# Substitutions in a nanobody designed against Lon protease

The target was the proteolytic domain of Lon protease from Chlamydia trachomatis serovar D: KTPVGVATGLAWTSLGGATLYIESVQVPSSSGKADMHLTGQAGDVMKESSQIAWTYLHSALERYAPGQPFFEKSQVHIHIPEGATPKDGPSAGITMVTSLLSLLLDVPVLNNLGMTGELTLTGRVLGIGGIREKLIAARRSKLNILIFPEDNRRDYDELPAYLKKGLKVHFVTHYDDVFKIAFPG

The starting nanobody, numbered sequentially like the target, was: EVQLVESGGGVVQPGGSLRLSCAASGFTFSDSYMYWYRQAAGIERELIASIDPFGSPDYADSVKGRFTISRDNSENTMYLQMNSLRAEDTGLYYCVKVDPTRSIGKRPPKVWGQGTLVTVSS

Structure prediction before any mutation:
């Protein structure tokens, strides 16, 4: 069962496909400002992607969490737990928003859900690389509900049928779609 | 059992320096979020500095630039170096272990030390 503040991403690394558990927690902010900190040996592109996720969620706050303060006086810590694999790239963007939103709403993400997609400041979900490797990793981790960017539908459709069997796949163009899938209540 | 023991408090002249220590036991210190709070007479406890498990510090505006928080995970000890001390820095200084929360609007649980007194006077 997925804890509040946790979202599962799909990565493609030099060692192949992998799942990433993105965990968010909060503690008091000594500066009194809402702030965010990313750890877990993330590369520079992933660090920038986390800032985009933070900024997007703040700008779209009323859309997803009407009336909620945006982590006021909290330091939010996003951690990507250990793995043998260095972590970089933009494709965890929607996963980071989802982790942060789960924390903000105090609602766990849908169980057995994996996702990948690059997030823009306007909430668009852009295509990713490595869909075959990510799909294999998702199957290995027994994730049976998946979110992929619409731009990757053709890549997915070209994969062998045996890799696609038993999966419920959602193709999205905007984070609004991710939100509805990840938090179905 | 979690124990936090502050030391290093004392009387110091304005402009002086003092270094506080907090010895910790009963938990995995290297994974902890550690905080300094202070309390002047008749005033609510004030959060002044924090340091996360990865050594990243944060400071209240009132002490930024004058105080430096640090940790030594091999000694299970947190420090607060206080420079350019002022009369308004006088108070009881508490070492605090904060447990992070995944619940919105909830206060993170805290365990407090006994405090060490800092007096800044001529």
């Amino acid at each position: 069962k997925t804890p509040v503040g946790v979202a599962t991403g799909l990565a493609w690394t030099s060692l192949g496909g992998a799942t990433l558990y993105i965990e968010s927690v909060q503690v008091p902010s000594s500066s009194g400002k809402a702030d965010m900190h990313l750890t877990g040996q993330a590369g520079d592109v992933m660090k920038e992607s986390s800032q985009i996720a933070w900024t997007y969620l703040h700008s779209a706050l009323e859309r997803y969490a009407p009336g909620q303060p945006f982590f006021e006086k909290s330091q939010v810590h996003i951690h990507i737990p250990e793995g043998a694999t260095p972590k970089d790239g933009p494709s965890a963007g929607i996963t980071m928003v989802t982790s942060l939103l789960s924390l903000l709403l105090d609602v766990p993400v849908l169980n057995n859900l994996g996702m990948t997609g690059e997030l823009t400041l306007t909430g668009r979900v852009l295509g990713i690389g490595g869909i075959r490797e990510k799909l294999i990793a998702a199957r290995r981790s027994k994730l049976n509900i998946l979110i992929f960017p619409e731009d990757n539908r053709r890549d997915y459709d070209e994969l062998p049928a045996y890799l696609k069997k038993g999966l419920k796949v959602h193709f999205v163009t905007h984070y609004d779609d991710v939100f509805k899938i990840a938090f179905p209540g | 059992e979690v124990q936090l023991v502050e030391s290093g408090g004392g009387v110091v002249q304005p402009g002086g320096s003092l270094r506080l220590s907090c010895a910790a036991s009963g938990f995995t210190f290297s994974d902890s979020y550690m905080y300094w709070y202070r309390q002047a007479a008749g005033i609510e406890r004030e959060l002044i500095a924090s340091i996360d498990p990865f050594g990243s510090p944060d400071y209240a505006d009132s002490v930024k630039g004058r105080f430096t928080i640090s940790r030594d995970n091999s000694e299970n000890t947190m420090y607060l170096q206080m420079n350019s001390l002022r009369a308004e820095d006088t108070g009881l200084y508490y070492c605090v272990k904060v447990d992070p929360t995944r619940s919105i609007g909830k206060r993170p649980p805290k365990v407090w030390g006994q405090g060490t007194l800092v007096t800044v006077s001529s």

All the structures and binding outcomes here were computational predictions, and none was measured.

Round 1. We began with binder Tyr59 to Gly, in CDR2, where the tyrosine only grazed target Ser30 and Ser31. This substitution was predicted to impair binding. The binder could no longer be placed reliably, perhaps because the tyrosine had been supporting the nanobody's own structure.

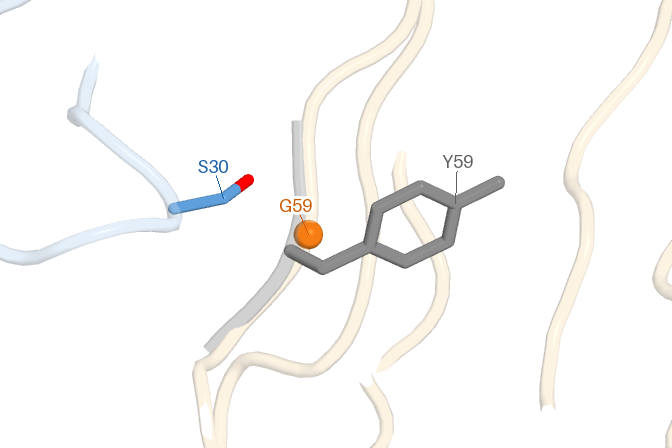
Tyr59 to Gly, with the old side chain in gray, the new residue in orange and target Ser30 in blue. Throughout, dashed lines are the polar contacts of just the one model drawn; the text follows the consensus of the predictions, so the two can differ.

Round 2. Next came binder Tyr35 to Met, in CDR1, where the tyrosine lay against target Pro28 and hydrogen-bonded to its backbone. The result was a looser predicted binder than the running best. No dependable pose emerged, so the contacts offered no explanation.

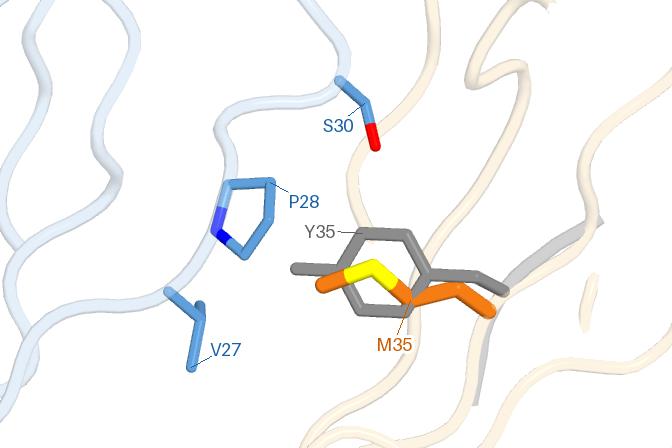
Tyr35 to Met, with target Val27, Pro28 and Ser30.

Round 3. Binder Tyr35 to Met was then paired with Ile104 to Phe, in CDR3. The tyrosine had touched target Pro28, and the isoleucine target Leu104 and Asp106. With this pair, predicted binding ended up worse. The pose was uncertain, and since Met35 alone had already been unfavorable, the phenylalanine could not be blamed.

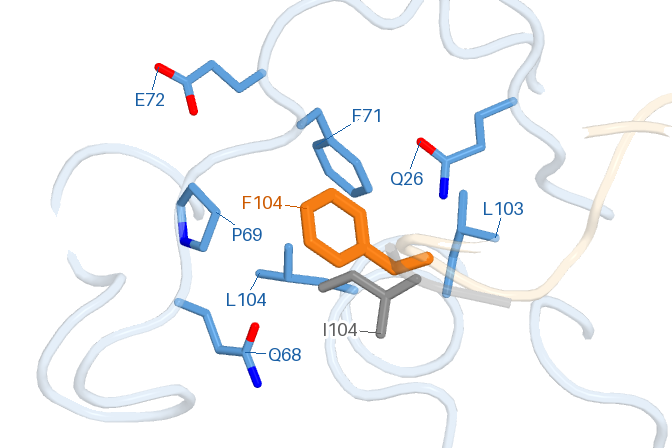
Ile104 to Phe, with target residues including Phe71, Leu103 and Leu104.

Round 4. Binder Tyr35 to Asn again removed the ring beside target Pro28. It made little difference to predicted binding, and tyrosine stayed. Asn35 found no lasting partner, and some CDR2 contacts disappeared, but binder Leu47 reached target Pro28 and binder Asp52 met target His77. That rearrangement may have compensated, suggesting that the tyrosine's contacts were not indispensable.

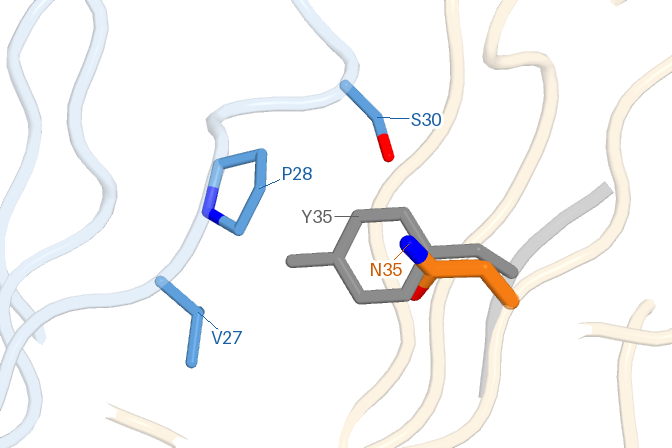
Tyr35 to Asn, with target Val27, Pro28 and Ser30.

Round 5. This round evaluated binder Ser56 to Gly, at a CDR2 position that just brushed target His37. The variant was predicted to bind about as tightly as the running best and was not kept. Glycine made no consistent contact, and shifts elsewhere brought no net benefit, so the serine seemed to contribute little.

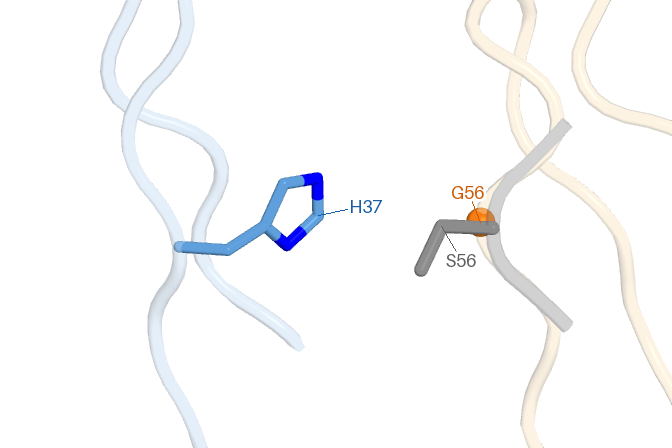
Ser56 to Gly, with target His37.

Round 6. Binder Thr101 to Val changed a CDR3 residue that rested against target Gln26 and shared a backbone-to-backbone hydrogen bond with it. Predicted binding ended up slightly better, and this became the running best. Valine kept both interactions. It has threonine's branched shape with a methyl in place of the hydroxyl, which may have made it easier to shield from water.

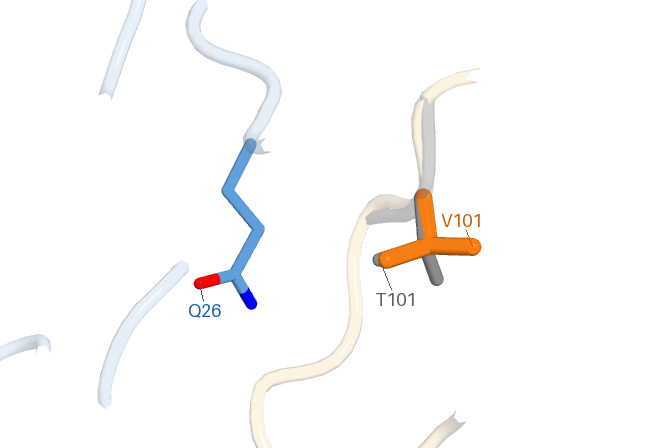
Thr101 to Val, with target Gln26.

Round 7. Binder Ile104 to Thr replaced a side chain that now leaned on target Phe71. The substitution was predicted to improve binding, and it was carried forward. Threonine stayed against Phe71, also touched target Leu104, and hydrogen-bonded to that leucine's backbone. The likely advantage was a small residue that could meet a nonpolar surface while satisfying a polar backbone group.

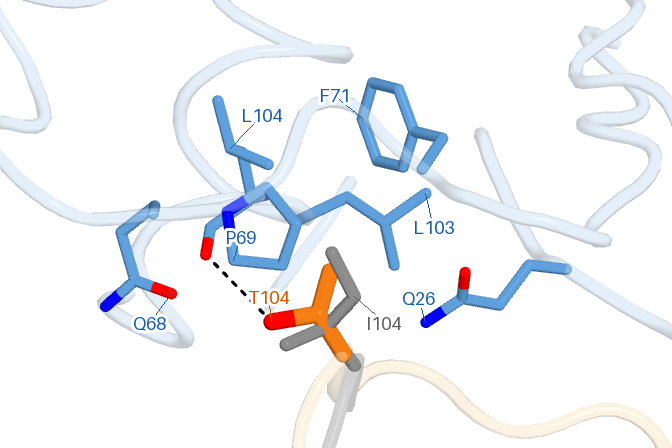
Ile104 to Thr, with target residues including Phe71, Leu103 and Leu104.

Round 8. Under evaluation next was binder Val101 to Leu, where valine had both packing and a backbone bond with target Gln26. The modelled binder was looser than the running best. Leucine kept only the bond, while binder Val98 lost target Pro28 and binder Ser103 lost its bond to target Asp106. Leucine branches farther from the backbone than valine does, and may have held the loop's shape less well.

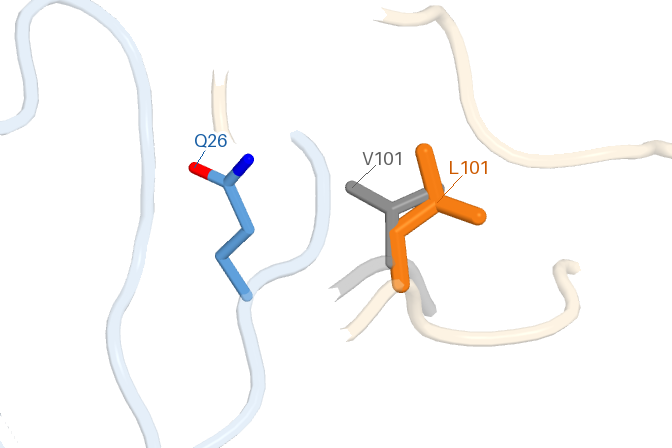
Val101 to Leu, with target Gln26.

Round 9. Binder Phe54 to His, in CDR2, came together with Arg102 to Tyr, in CDR3. The phenylalanine had touched target Thr39, His77 and His79; the arginine had lain along target Val4 and Val25, hydrogen-bonding to the Val4 backbone. Computed binding ended up far worse, with no trustworthy pose. A more polar ring at 54, the loss of arginine's reach and charge at 102, or both could have been responsible.

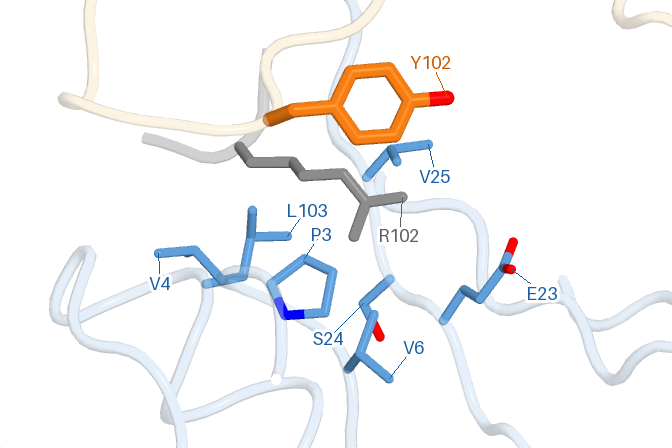
Arg102 to Tyr, with target residues including Val4, Glu23 and Val25.

Round 10. Binder Val101 to Thr restored the original residue opposite target Gln26. This was predicted to weaken binding. Threonine retained the packing and backbone bond, and binder Thr104 even gained hydrogen bonds, but binder Ser103 lost its bond to Gln26. As in round 6, the position seemed to prefer a methyl to a hydroxyl.

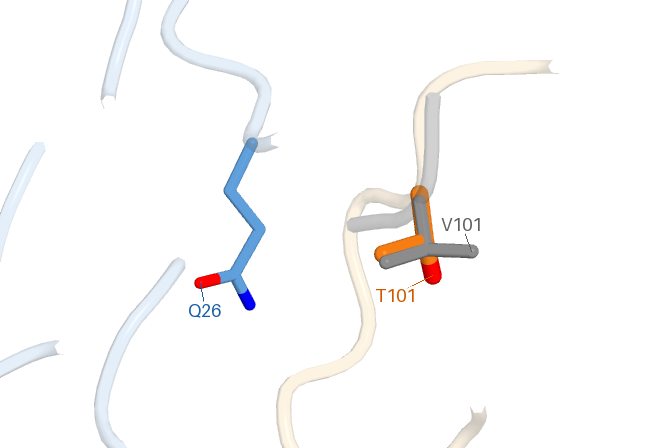
Val101 to Thr, with target Gln26.

Round 11. We then came to binder Ser103 to Leu, in CDR3. The serine had hydrogen-bonded to target Asp106 and, through its backbone, to target Gln26. The resulting binder was predicted to be looser than the running best. Leucine made neither bond and scarcely reached Asp106. Its neighbors gained contacts, suggesting that its bulk had shifted the loop.

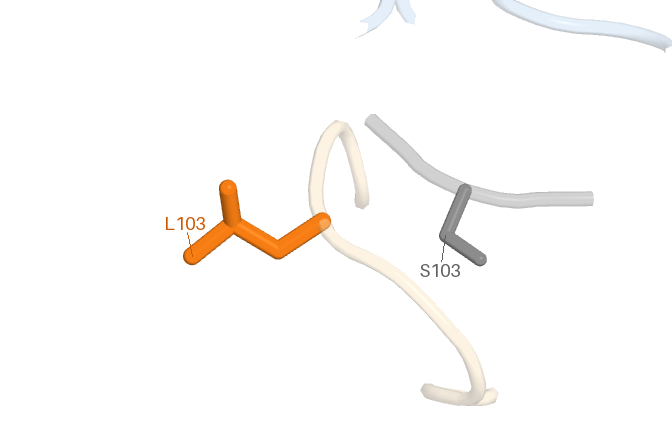
Ser103 to Leu, with the old binder laid onto the new pose and no target residue near enough to draw.

Round 12. Binder Ser103 to Asn offered a polar replacement for the serine bridging target Gln26 and Asp106. The binder ended up with weaker predicted binding. Asparagine sat against Asp106 but formed neither hydrogen bond, so polarity apparently could not stand in for serine's small size and geometry.

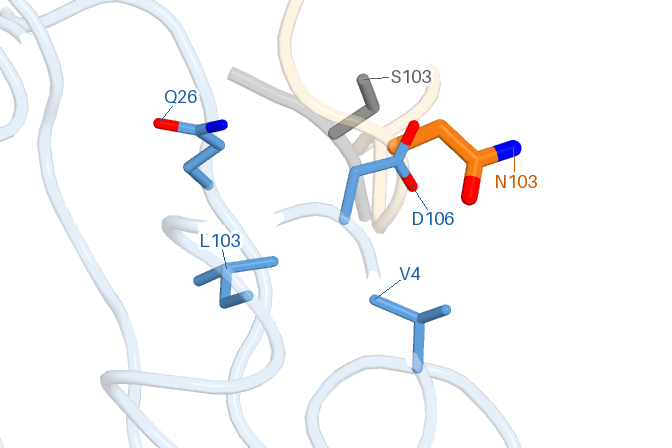
Ser103 to Asn, with target Val4, Gln26, Leu103 and Asp106.

Round 13. Binder Pro57 to Thr altered a CDR2 residue with no persistent target contact. It left computed binding essentially unchanged, and proline was retained. Threonine likewise found no partner, and only minor packing changes appeared elsewhere, consistent with a position outside the interface.

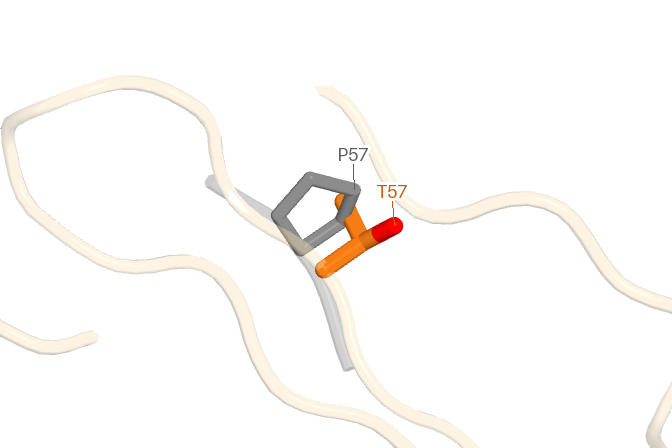
Pro57 to Thr, with no target residue near enough to draw.

Round 14. Binder Val101 to Ile and Gly105 to Arg, both in CDR3, were evaluated together. Valine had touched and bonded to target Gln26, while glycine had no regular partner. The result was a tighter predicted binder than the running best, and both were kept. Ile101 preserved the backbone bond without the packing, Arg105 met target Asp106, and binder Pro100 gained target Val27. Charge attraction may have helped, as may isoleucine's valine-like branching, but their contributions were never separated.

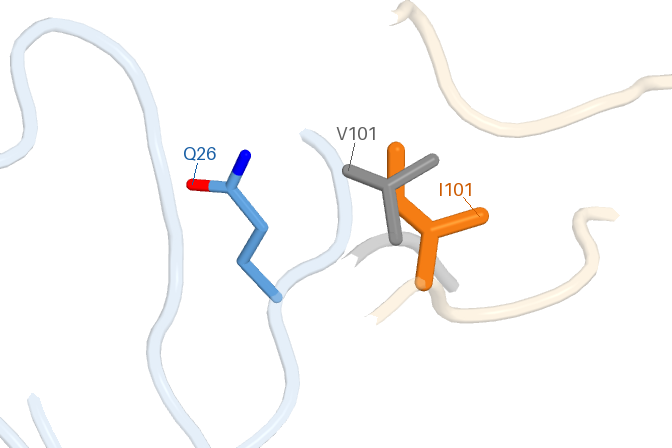
Val101 to Ile, with target Gln26.

Round 15. Binder Tyr33 to Phe removed the hydroxyl from a CDR1 residue that touched target Val27 and hydrogen-bonded to target His77. It was predicted to strengthen binding and entered the running best. The phenylalanine nestled against both residues, although binder Phe54 lost contact with His77. Direct ring packing may have been worth more than a hydrogen bond that water could also supply.

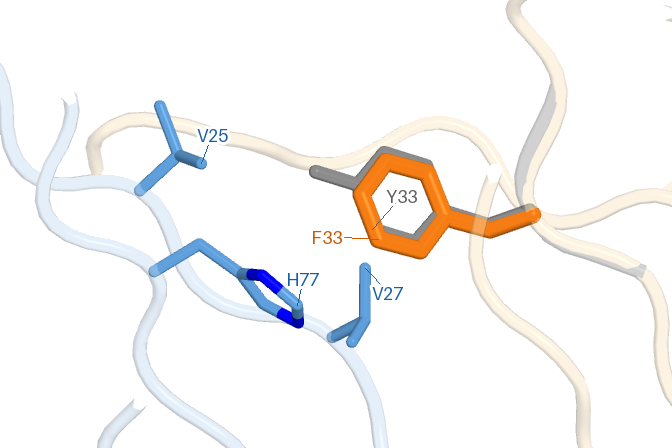
Tyr33 to Phe, with target Val25, Val27 and His77.

Round 16. Binder Thr104 to Trp replaced a residue that by now touched target Phe71 and Leu103 and bonded to the backbones of target Leu103 and Leu104. Predicted binding ended up about as before, so threonine stayed. Tryptophan spread across target Gln26, Pro69, Phe71, Leu103 and Leu104, hydrogen-bonding to target Ser74 and the Leu103 backbone. Its wider footprint may only have offset the cost of accommodating a large ring.

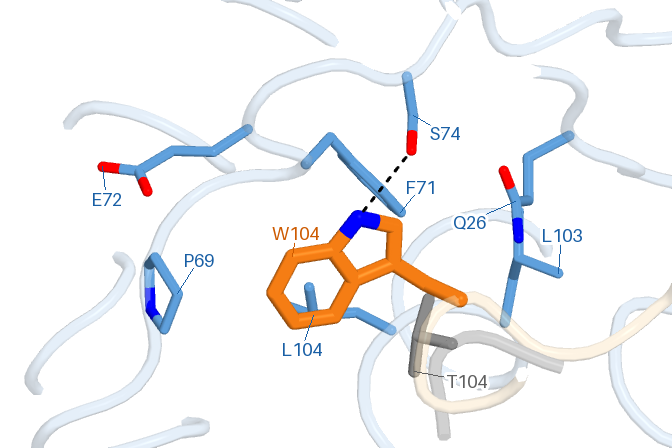
Thr104 to Trp, with target residues including Pro69, Phe71, Ser74 and Leu103.

Round 17. Here the substitution was binder Ser103 to Tyr, where serine's remaining contact was its backbone bond to target Gln26. The variant was predicted to be a far looser binder than the running best. Tyrosine kept that bond and reached target Val4 and Asp106, but binder Tyr35 and Pro100 lost target Val27, and binder Thr104 lost its bond to target Leu103. As with leucine and asparagine, extra size seemed to disturb the fit.

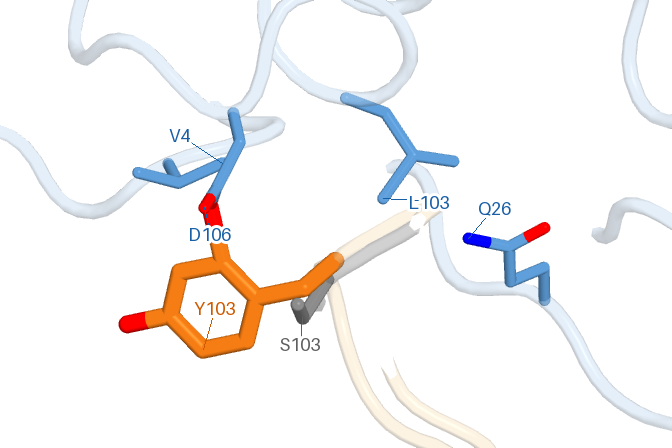
Ser103 to Tyr, with target Val4, Gln26, Leu103 and Asp106.

Round 18. Binder Phe33 to Ser exchanged the ring lying against target Val27 and His77 for a small polar group. Predicted binding ended up far worse. No reliable complex was obtained, plausibly because serine could not cover the surface that either aromatic residue had occupied.

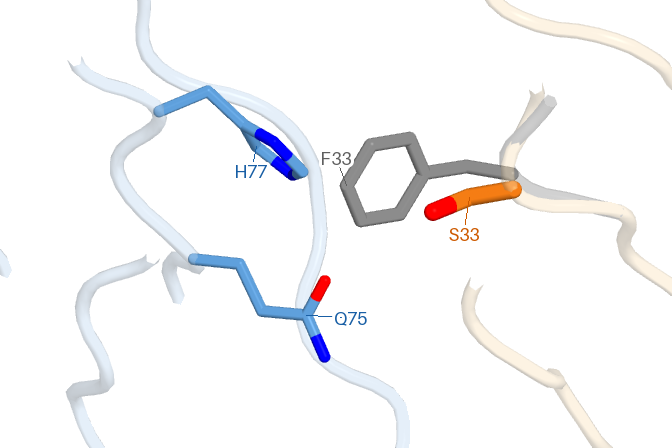
Phe33 to Ser, with the old binder laid onto the new pose and target Gln75 and His77 drawn.

The best design overall came from round 15 and was predicted to bind far better than the start. It carried Tyr33 to Phe, Thr101 to Ile, Ile104 to Thr and Gly105 to Arg: EVQLVESGGGVVQPGGSLRLSCAASGFTFSDSFMYWYRQAAGIERELIASIDPFGSPDYADSVKGRFTISRDNSENTMYLQMNSLRAEDTGLYYCVKVDPIRSTRKRPPKVWGQGTLVTVSS

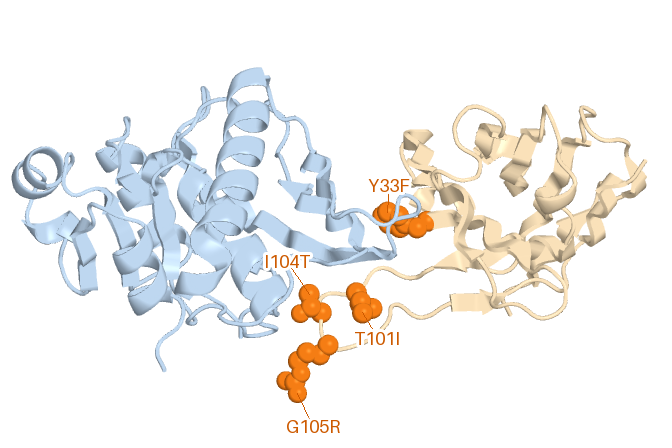
The final complex, with the target pale blue, the binder pale orange and side chains that differ from the start as orange spheres.

So what did this target want? The predictions favored a binder that followed the target's strand and loop from Val25 to Ser31. Binder Phe33, Tyr35, Val98, Pro100 and Pro108 covered its nonpolar Val25, Val27 and Pro28, while binder Ser50, Asp58 and Ala60 hydrogen-bonded around target Ser30. Binder position 33 did best with an aromatic ring lacking the hydroxyl.

In the binder's CDR3, the predictions favored a nonpolar, beta-branched residue at 101 and a small serine at 103, both bonding to target Gln26 through their backbones. At 104, threonine combined packing with bonds to the target backbone, and tryptophan did no better. Binder Arg102 lay along target Val4 and Val25, and binder Arg105 formed a salt bridge with target Asp106, though neither was tested alone.

The predictions argued against enlarging binder residue 103, and against serine at 33, methionine at 35, glycine at 59, leucine or threonine at 101, and His54 combined with Tyr102. Extra contacts alone did not guarantee better predicted binding.